Researcher: The target is a bacterial DUF6935 domain-containing protein.

Target sequence: MSEITLNKLPKTLQELQAMPQAGLTNPEEVAALTVASLALYPENPSETEKMLDFLRGPRPLNGIDKQFIRDRFRGKEYLMRSYFSGSSPENNYTPVQPYRVVVLENAYSRSQIGEGYLNLYVVCSGADSPRPLKLRNKPSTGQWFLWEQQLLTGIRIPKEADPWA

Starting minibinder: GRDMEDAVLDIFQQLAMDPDELRDEGAIRRVRDLMAAAIGLTEGEFRQLLDFARRNDITDQAARSELEALFRRIMAAR

The predicted pose of the binder on its target:
Amino acid sequence: MSEITLNKLPKTLQELQAMPQAGLTNPEEVAALTVASLALYPENPSETEKMLDFLRGPRPLNGIDKQFIRDRFRGKEYLMRSYFSGSSPENNYTPVQPYRVVVLENAYSRSQIGEGYLNLYVVCSGADSPRPLKLRNKPSTGQWFLWEQQLLTGIRIPKEADPWA
Amino acid sequence: GRDMEDAVLDIFQQLAMDPDELRDEGAIRRVRDLMAAAIGLTEGEFRQLLDFARRNDITDQAARSELEALFRRIMAAR
């Protein structure tokens, strides 16, 4: 278990690149930066996309990735708040500060490590299980890059948004 | 290409982790249309993937691997 503290959430690619974690050598930190980057999406989709391209390294988003992310966030501005400590459906996913992201391994995390892949799981207050993402190592630099993220689905609507609450 | 196919698979696997989304006709139609536009996936091919995901718990790693194998077989038959 790793708890990653983010003192501020980046609003631009330049701010992301200036963060202490932006060297991308710690995979748990890459997971936390992915959460932070996606958290900007409701405010600035195009900047989030640039930030995700940075995290993805040699494998930028394609058009279908961008369309899917847009579809997932439609009507669901709360999604990424659910990954920060202190959030819950009962408080409209309002996190405490400083922002903290809890990243886990499980028995499957290293099943593909020989091929350079690592599966990590991010604690989510709106889901019954931690949500997965996959990273890929670049051996020549020791960096971890975002390969897949599955952070945008299966998150309960907050009580404030539930007409039957 | 292969990058587009990988993206389509990842998107479907992500959607499939939410059983309620798998039964939301609006969400399913949008994903189907996206996949058809991206890689030419037919209604029948999409139905095979959807039926598998509705019958299996995709949070289970073995089920995820089987879904990937099914997707790759569909792509190879084209």
């Amino acid at each position: 278990m790793s708890e990653i503290t983010l003192n501020k959430l980046p609003k631009t690619l330049q701010e992301l690149q200036a963060m202490p974690q932006a060297g991308l050598t710690n995979p748990e930190e890459v997971a936390a930066l992915t959460v932070a980057s996606l958290a900007l999406y409701p405010e600035n989709p195009s900047e989030t996309e640039k930030m995700l391209d940075f995290l993805r390294g040699p494998r930028p988003l394609n058009g279908i990735d961008k369309q899917f992310i847009r579809d997932r966030f439609r009507g669901k501005e709360y999604l990424m708040r659910s990954y920060f400590s202190g959030s819950s459906p009962e408080n409209n996913y309002t996190p405490v500060q400083p922002y903290r992201v809890v990243v886990l391994e499980n028995a499957y995390s290293r099943s593909q490590i020989g091929e350079g892949y690592l599966n990590l799981y991010v604690v989510c207050s709106g889901a019954d299980s931690p949500r997965p993402l996959k990273l890929r190592n670049k051996p020549s630099t020791g960096q971890w890059f975002l390969w897949e993220q599955q952070l945008l689905t299966g998150i309960r609507i907050p009580k404030e948004a539930d007409p039957w609450a | 290409g292969r990058d587009m196919e990988d993206a389509v698979l990842d998107i479907f696997q992500q959607l499939a982790m939410d059983p309620d989304e798998l039964r939301d006709e609006g969400a399913i139609r949008r994903v189907r249309d996206l996949m058809a536009a991206a890689i030419g996936l037919t209604e029948g091919e999409f139905r095979q993937l959807l039926d598998f995901a509705r019958r299996n718990d995709i949070t289970d790693q073995a089920a995820r691997s089987e879904l990937e194998a099914l997707f790759r077989r569909i792509m190879a038959a084209r």

None of these binders has been made or tested, so structures and outcomes alike are predictions. What does the binder mutation pair D18→S + E21→Y do?

Modeller: It comes out behind the starting design in the prediction. The binder loses two negative charges, one in a loop and one in helix 2. Neither version has a reliable placement on the target, so contacts cannot explain the drop. The start remains the baseline.

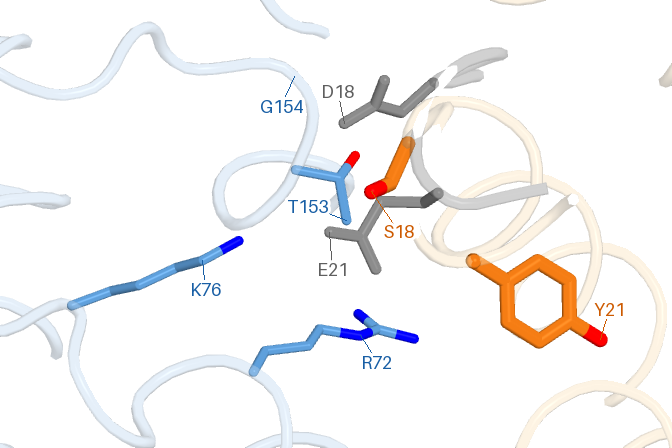
D18→S + E21→Y with target R72, K76, T153 and G154, showing old side chains in gray, new ones in orange and target residues in blue. Only one of the repeated predictions is pictured each time, with dashes for its possible hydrogen bonds; the discussion ignores those that don't recur across predictions.

Researcher: What about D6→G + M17→R?

Modeller: That mutant is about level by the score, and the baseline stays. Helix 1 gives up an acid for glycine and a methionine for a positive charge, but the model still cannot settle how the binder sits.

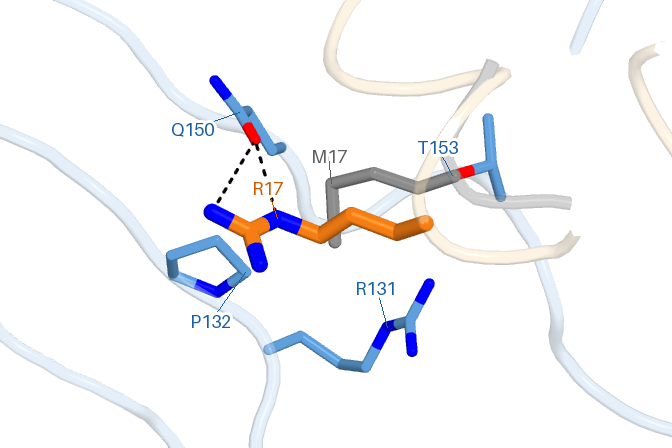
M17→R with target R131, P132, Q150 and T153.

Researcher: And M4→G?

Modeller: It is predicted to diminish binding. Glycine removes a hydrophobic side chain early in helix 1 and tends to loosen helices. Either could matter, though there are no dependable contacts to judge by.

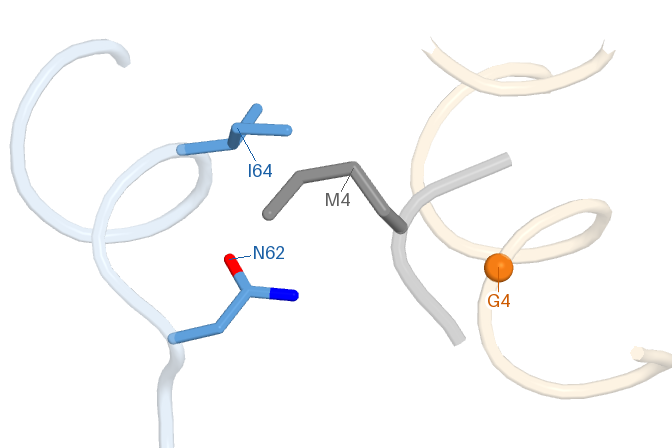
M4→G with target N62 and I64.

Researcher: How does Q14→L fare?

Modeller: It is inferior to the baseline by the score. Leucine cannot form glutamine's side-chain hydrogen bonds, so this helix 1 position may need a polar group. With the placement uncertain, that is only an inference.

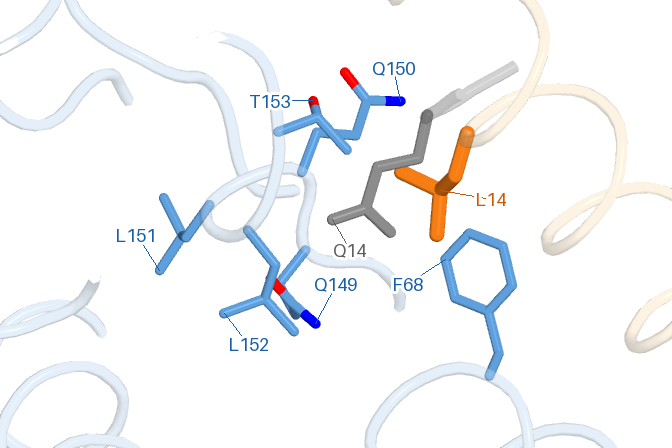
Q14→L with target F68 and Q149 through T153.

Researcher: What happens with Q14→L + E21→Y together?

Modeller: This mutant is also less likely to bind, by the model, and its position on the target is unresolved. Since Q14→L falls behind alone, the tyrosine in helix 2 cannot be singled out for blame.

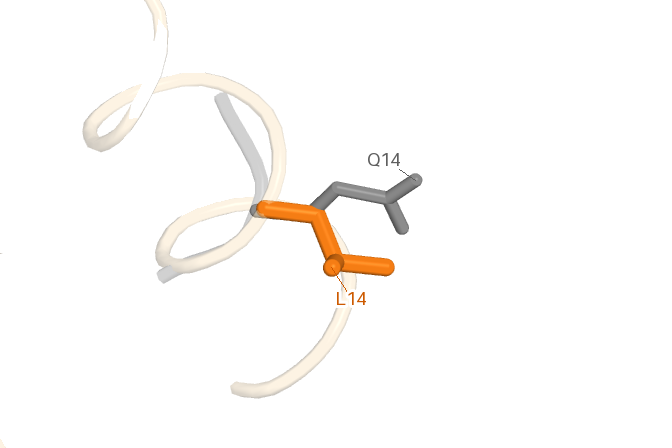
Q14→L, with the old binder superimposed on the new pose and no target residue near enough to draw.

Researcher: What does I11→T do?

Modeller: It comes out behind in the prediction. Threonine keeps isoleucine's branching but is smaller and more polar, which may cost helix 1 useful hydrophobic surface. No trustworthy contacts are available to confirm that.

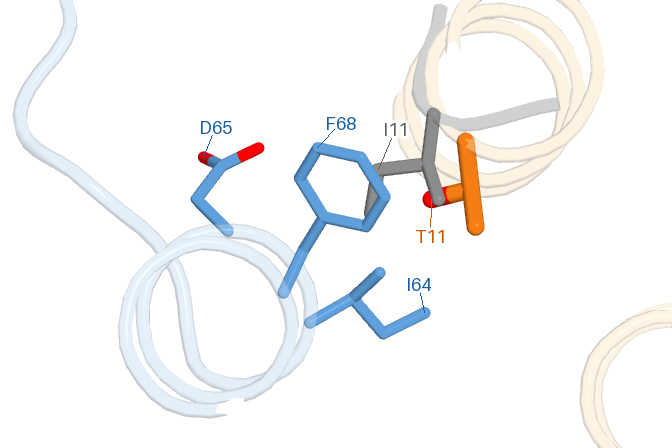
I11→T with target I64, D65 and F68.

Researcher: And M17→Y?

Modeller: By the score, it is inferior. A flexible side chain late in helix 1 becomes a bulky aromatic one, but the binding arrangement remains too uncertain to say why that hurts.

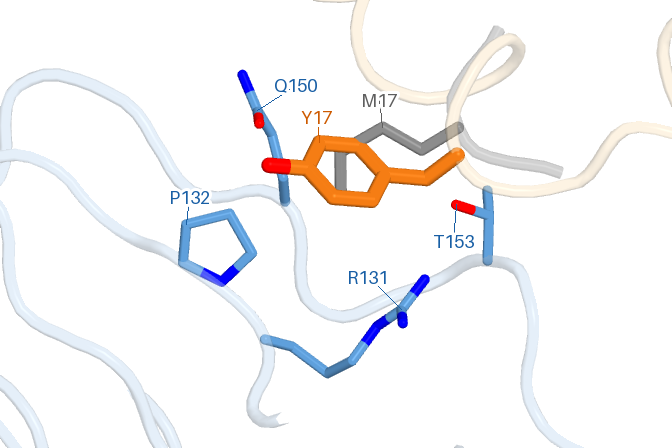
M17→Y with target R131, P132, Q150 and T153.

Researcher: How about L15→K?

Modeller: The model expects diminished binding, so the start is still the baseline. A charge replacing a hydrophobic residue in helix 1 might disturb the binder's own packing, although no reliable complex shows a cause.

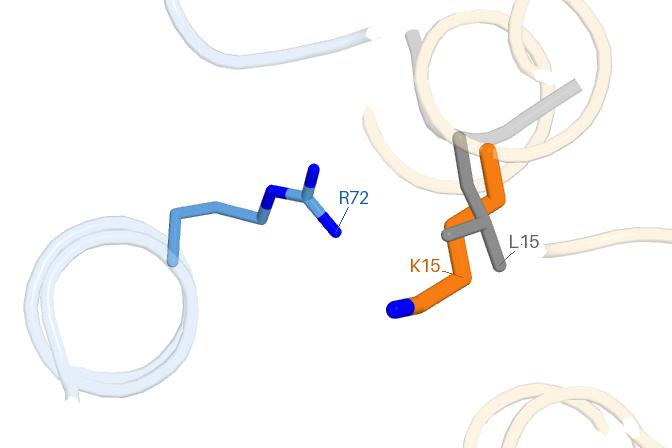
L15→K with target R72.

Researcher: What comes of A7→R + I11→G?

Modeller: It comes out far ahead in the prediction and becomes the baseline. The binder now has a well-defined placement, with helix 1 against the target. Its R7 forms a salt bridge with target D65, hydrogen-bonds to the backbone of target P60, and rests against target R59, N62 and D65. Alanine has neither the reach nor the charge for this, and the gain seems to outweigh having the target's positive R56 and R59 nearby. Binder G11 only grazes target F68. The contacts point to arginine as the likelier cause, but the two mutations arrive together.

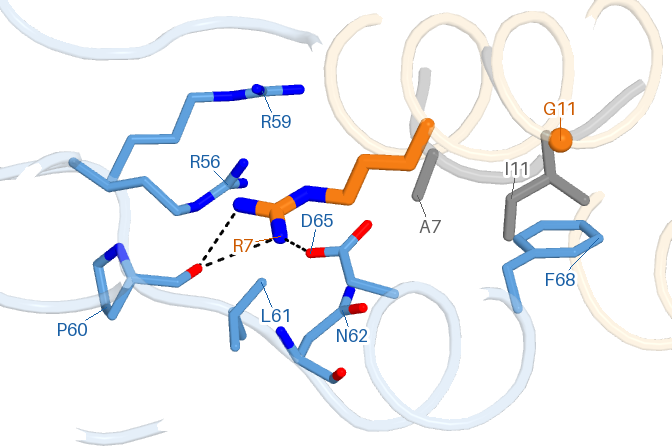
A7→R + I11→G with target R56, R59, P60, N62, D65 and F68.

Researcher: From there, what does G11→F + L15→E do?

Modeller: That mutant is far less likely to bind, by the model, and no longer docks in a dependable way. In the baseline, binder G11 and L15 lightly brush target F68 and R72, respectively. Phenylalanine might crowd the interface, or glutamate might upset the packing of helix 1 despite the nearby arginine. Their effects cannot be separated.

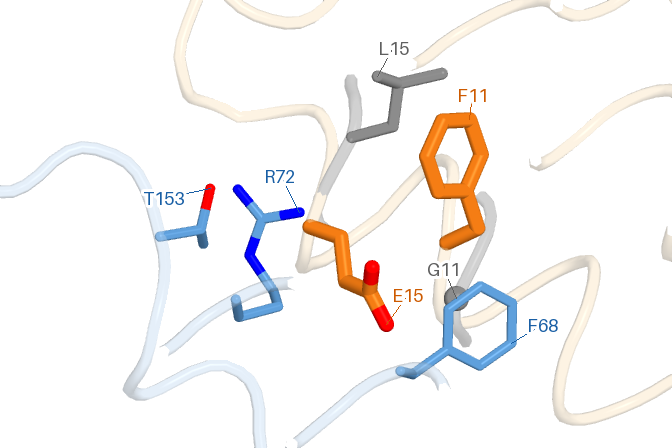
G11→F + L15→E overlaid on the earlier design's pose, with target F68, R72 and T153.

Researcher: And Q13→L?

Modeller: It is predicted to boost binding and is carried forward. Binder Q13 hydrogen-bonds to target Q150, whereas leucine makes only faint contact there. Elsewhere, binder Q14 gains a hydrogen bond to the backbone of target L152, and binder D18 loses a salt bridge with target K76. That exchange does not clearly explain the gain, though leucine's preference for helices may steady helix 1.

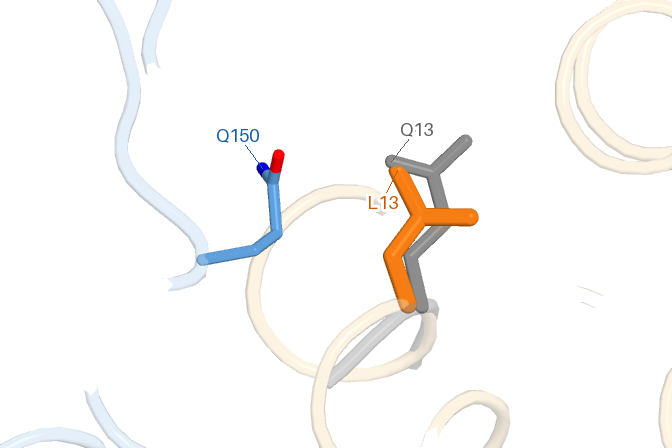
Q13→L with target Q150.

Researcher: What about M4→L + D18→L?

Modeller: It falls far behind the baseline in the prediction, and the placement becomes uncertain. In the baseline, binder M4 lies against target I64, and the binder's loop residue D18 against target G154. Branched leucine may fit the first site less well than methionine, or be too greasy for the loop. Either or both could be responsible.

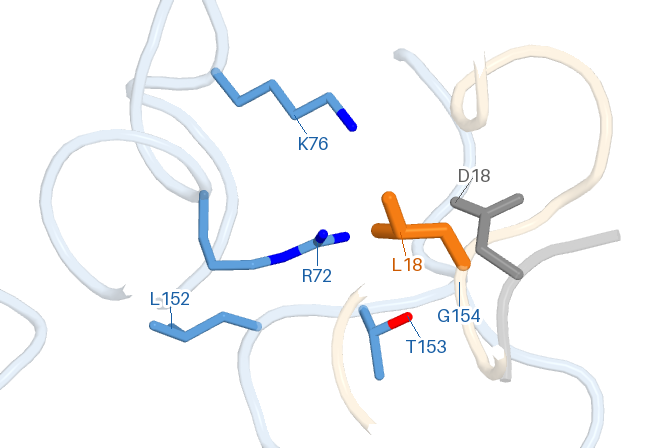
D18→L overlaid on the earlier design's pose, with target R72, K76, L152, T153 and G154.

Researcher: How does Q61→P do?

Modeller: It is superior by the score and becomes the baseline. In helix 5, binder Q61 touches target Y108 and hydrogen-bonds to target Y121. Proline gives up that bond but nestles against target N106, Y108 and Y121, and its compact ring plausibly suits the two aromatic side chains. Binder R2 also gains a salt bridge with target E115 and contact with target Y117, while nearing the target's positive K134. In exchange, binder Q14, M17 and E21 lose their respective links to target L152, T153 and K76, so the effect may not be purely local.

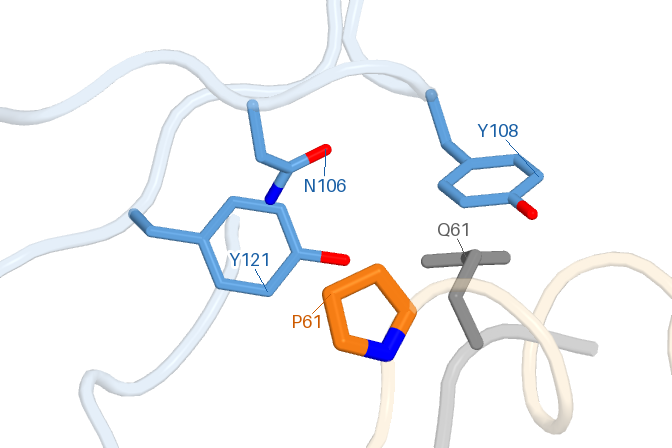
Q61→P with target N106, Y108 and Y121.

Researcher: What is the effect of R7→H?

Modeller: Predicted binding diminishes, so R7 stays. Histidine hydrogen-bonds to target R59, N62 and D65 and avoids the close approach of like charges. However, it loses the salt bridge with target D65 and the bond to the target's P60 backbone. This suggests that arginine's length and charge are worth the repulsion.

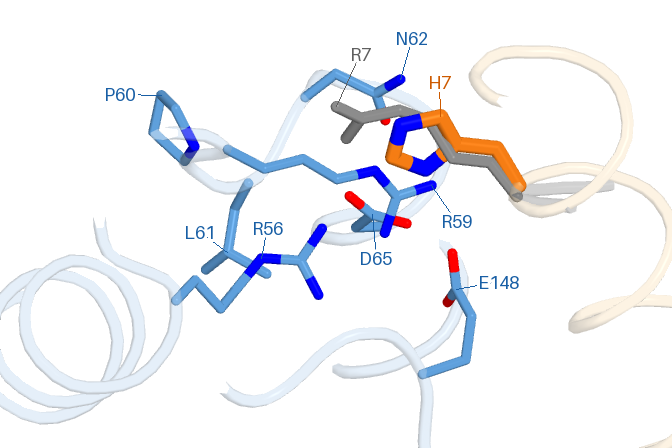
R7→H with target R56, R59, P60, N62, D65 and E148.

Researcher: And D10→N + G11→I?

Modeller: By the model, this mutant is more likely to bind, and both mutations are kept. Binder D10 puts a negative charge beside target E148. Neutral asparagine hydrogen-bonds to that glutamate while retaining the bond to target Q150. Isoleucine, the starting residue at position 11, sits against target F68, which glycine hardly reaches. Binder Q14 shifts from target R72 to F68 and regains its bond to the target's L152 backbone, binder M17 again meets target T153, and binder L34 leaves F68. Charge relief and hydrophobic packing both look helpful, but neither is isolated.

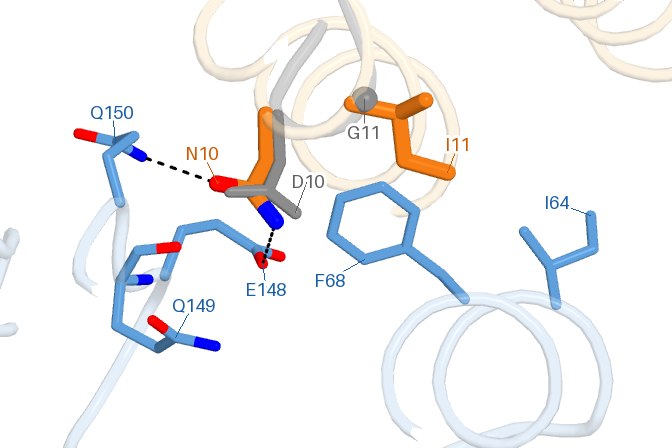
D10→N + G11→I with target I64, F68, E148, Q149 and Q150.

Researcher: What does R64→D do?

Modeller: It roughly ties in the prediction, leaving the baseline unchanged. Binder R64 in helix 5 hydrogen-bonds to target N119 and Q150 and leans on target P132. The shorter aspartate only skims target Y121 and P132. Binder S65 gains contact with target Y108, while binder R7 loses packing against target D65 and the binder's M17 backbone loses its bond to target R131. The contacts do not explain why so much change makes so little difference.

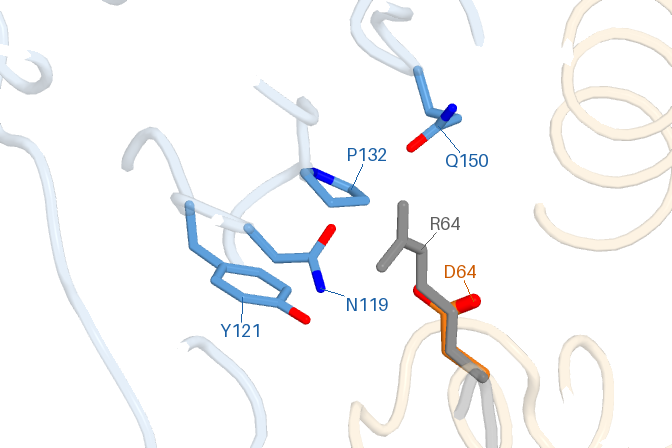
R64→D with target N119, Y121, P132 and Q150.

Researcher: How about S65→I?

Modeller: It is about as likely to bind as the baseline, by the model, and is not kept. This helix 5 serine just reaches target Y108 and S111. Isoleucine extends to target Q112 and N119 too, but every contact remains glancing, which may be why the added bulk brings no clear benefit.

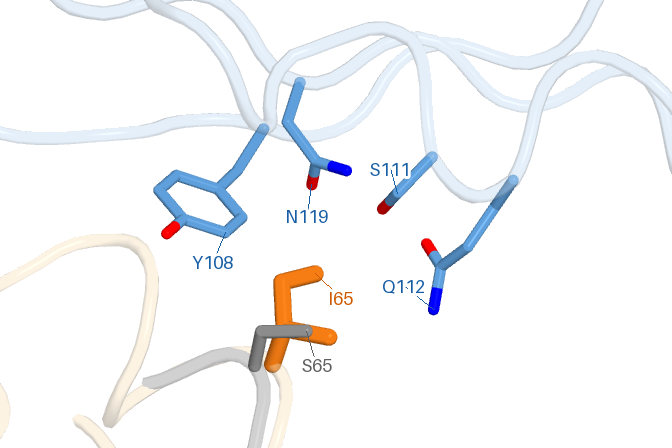
S65→I with target Y108, S111, Q112 and N119.

Researcher: Which design is best overall?

Modeller: The one carrying A7→R + D10→N + Q13→L + Q61→P, with isoleucine back at position 11. It comes out far ahead of the start in the prediction, and its interface is modelled with confidence.

Its sequence is: GRDMEDRVLNIFLQLAMDPDELRDEGAIRRVRDLMAAAIGLTEGEFRQLLDFARRNDITDPAARSELEALFRRIMAAR

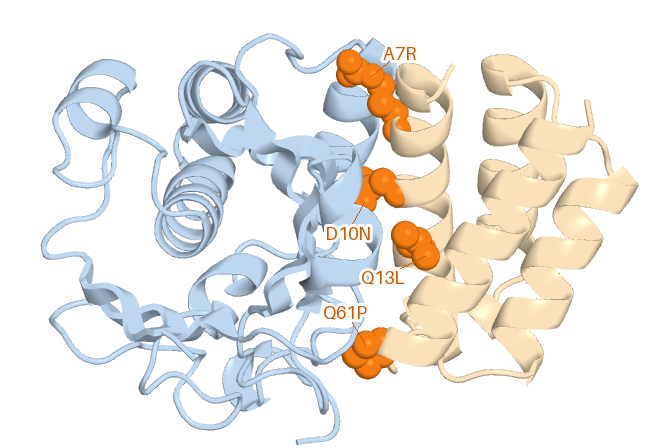
The whole final complex, with the target in pale blue, the binder in pale orange and side chains that differ from the start as orange spheres.

Researcher: What does this target want from a binder?

Modeller: The predictions favor an interface carried mainly by binder helix 1. Position 7 does best with arginine, long enough to reach target D65 and the P60 backbone. A neutral amide at 10 beside target E148 and a medium-sized hydrophobic residue at 11 against target F68 are favored as a pair. Leucine is preferred at 13, but glutamine at 14, where it bonds to the target backbone at Q149 and L152. Methionine suits position 4, against target I64, and position 17, against target P132, Q150 and T153. In helix 5, proline at 61 is favored against target Y108 and Y121, while positions 64 and 65 each tolerate the substitution tried.

The predictions argue against glycine at binder position 4, histidine at 7, threonine at 11, leucine at 14, lysine at 15 and tyrosine at 17, though all but the histidine are judged without a reliable placement. The combinations they disfavor most are G11→F + L15→E and M4→L + D18→L.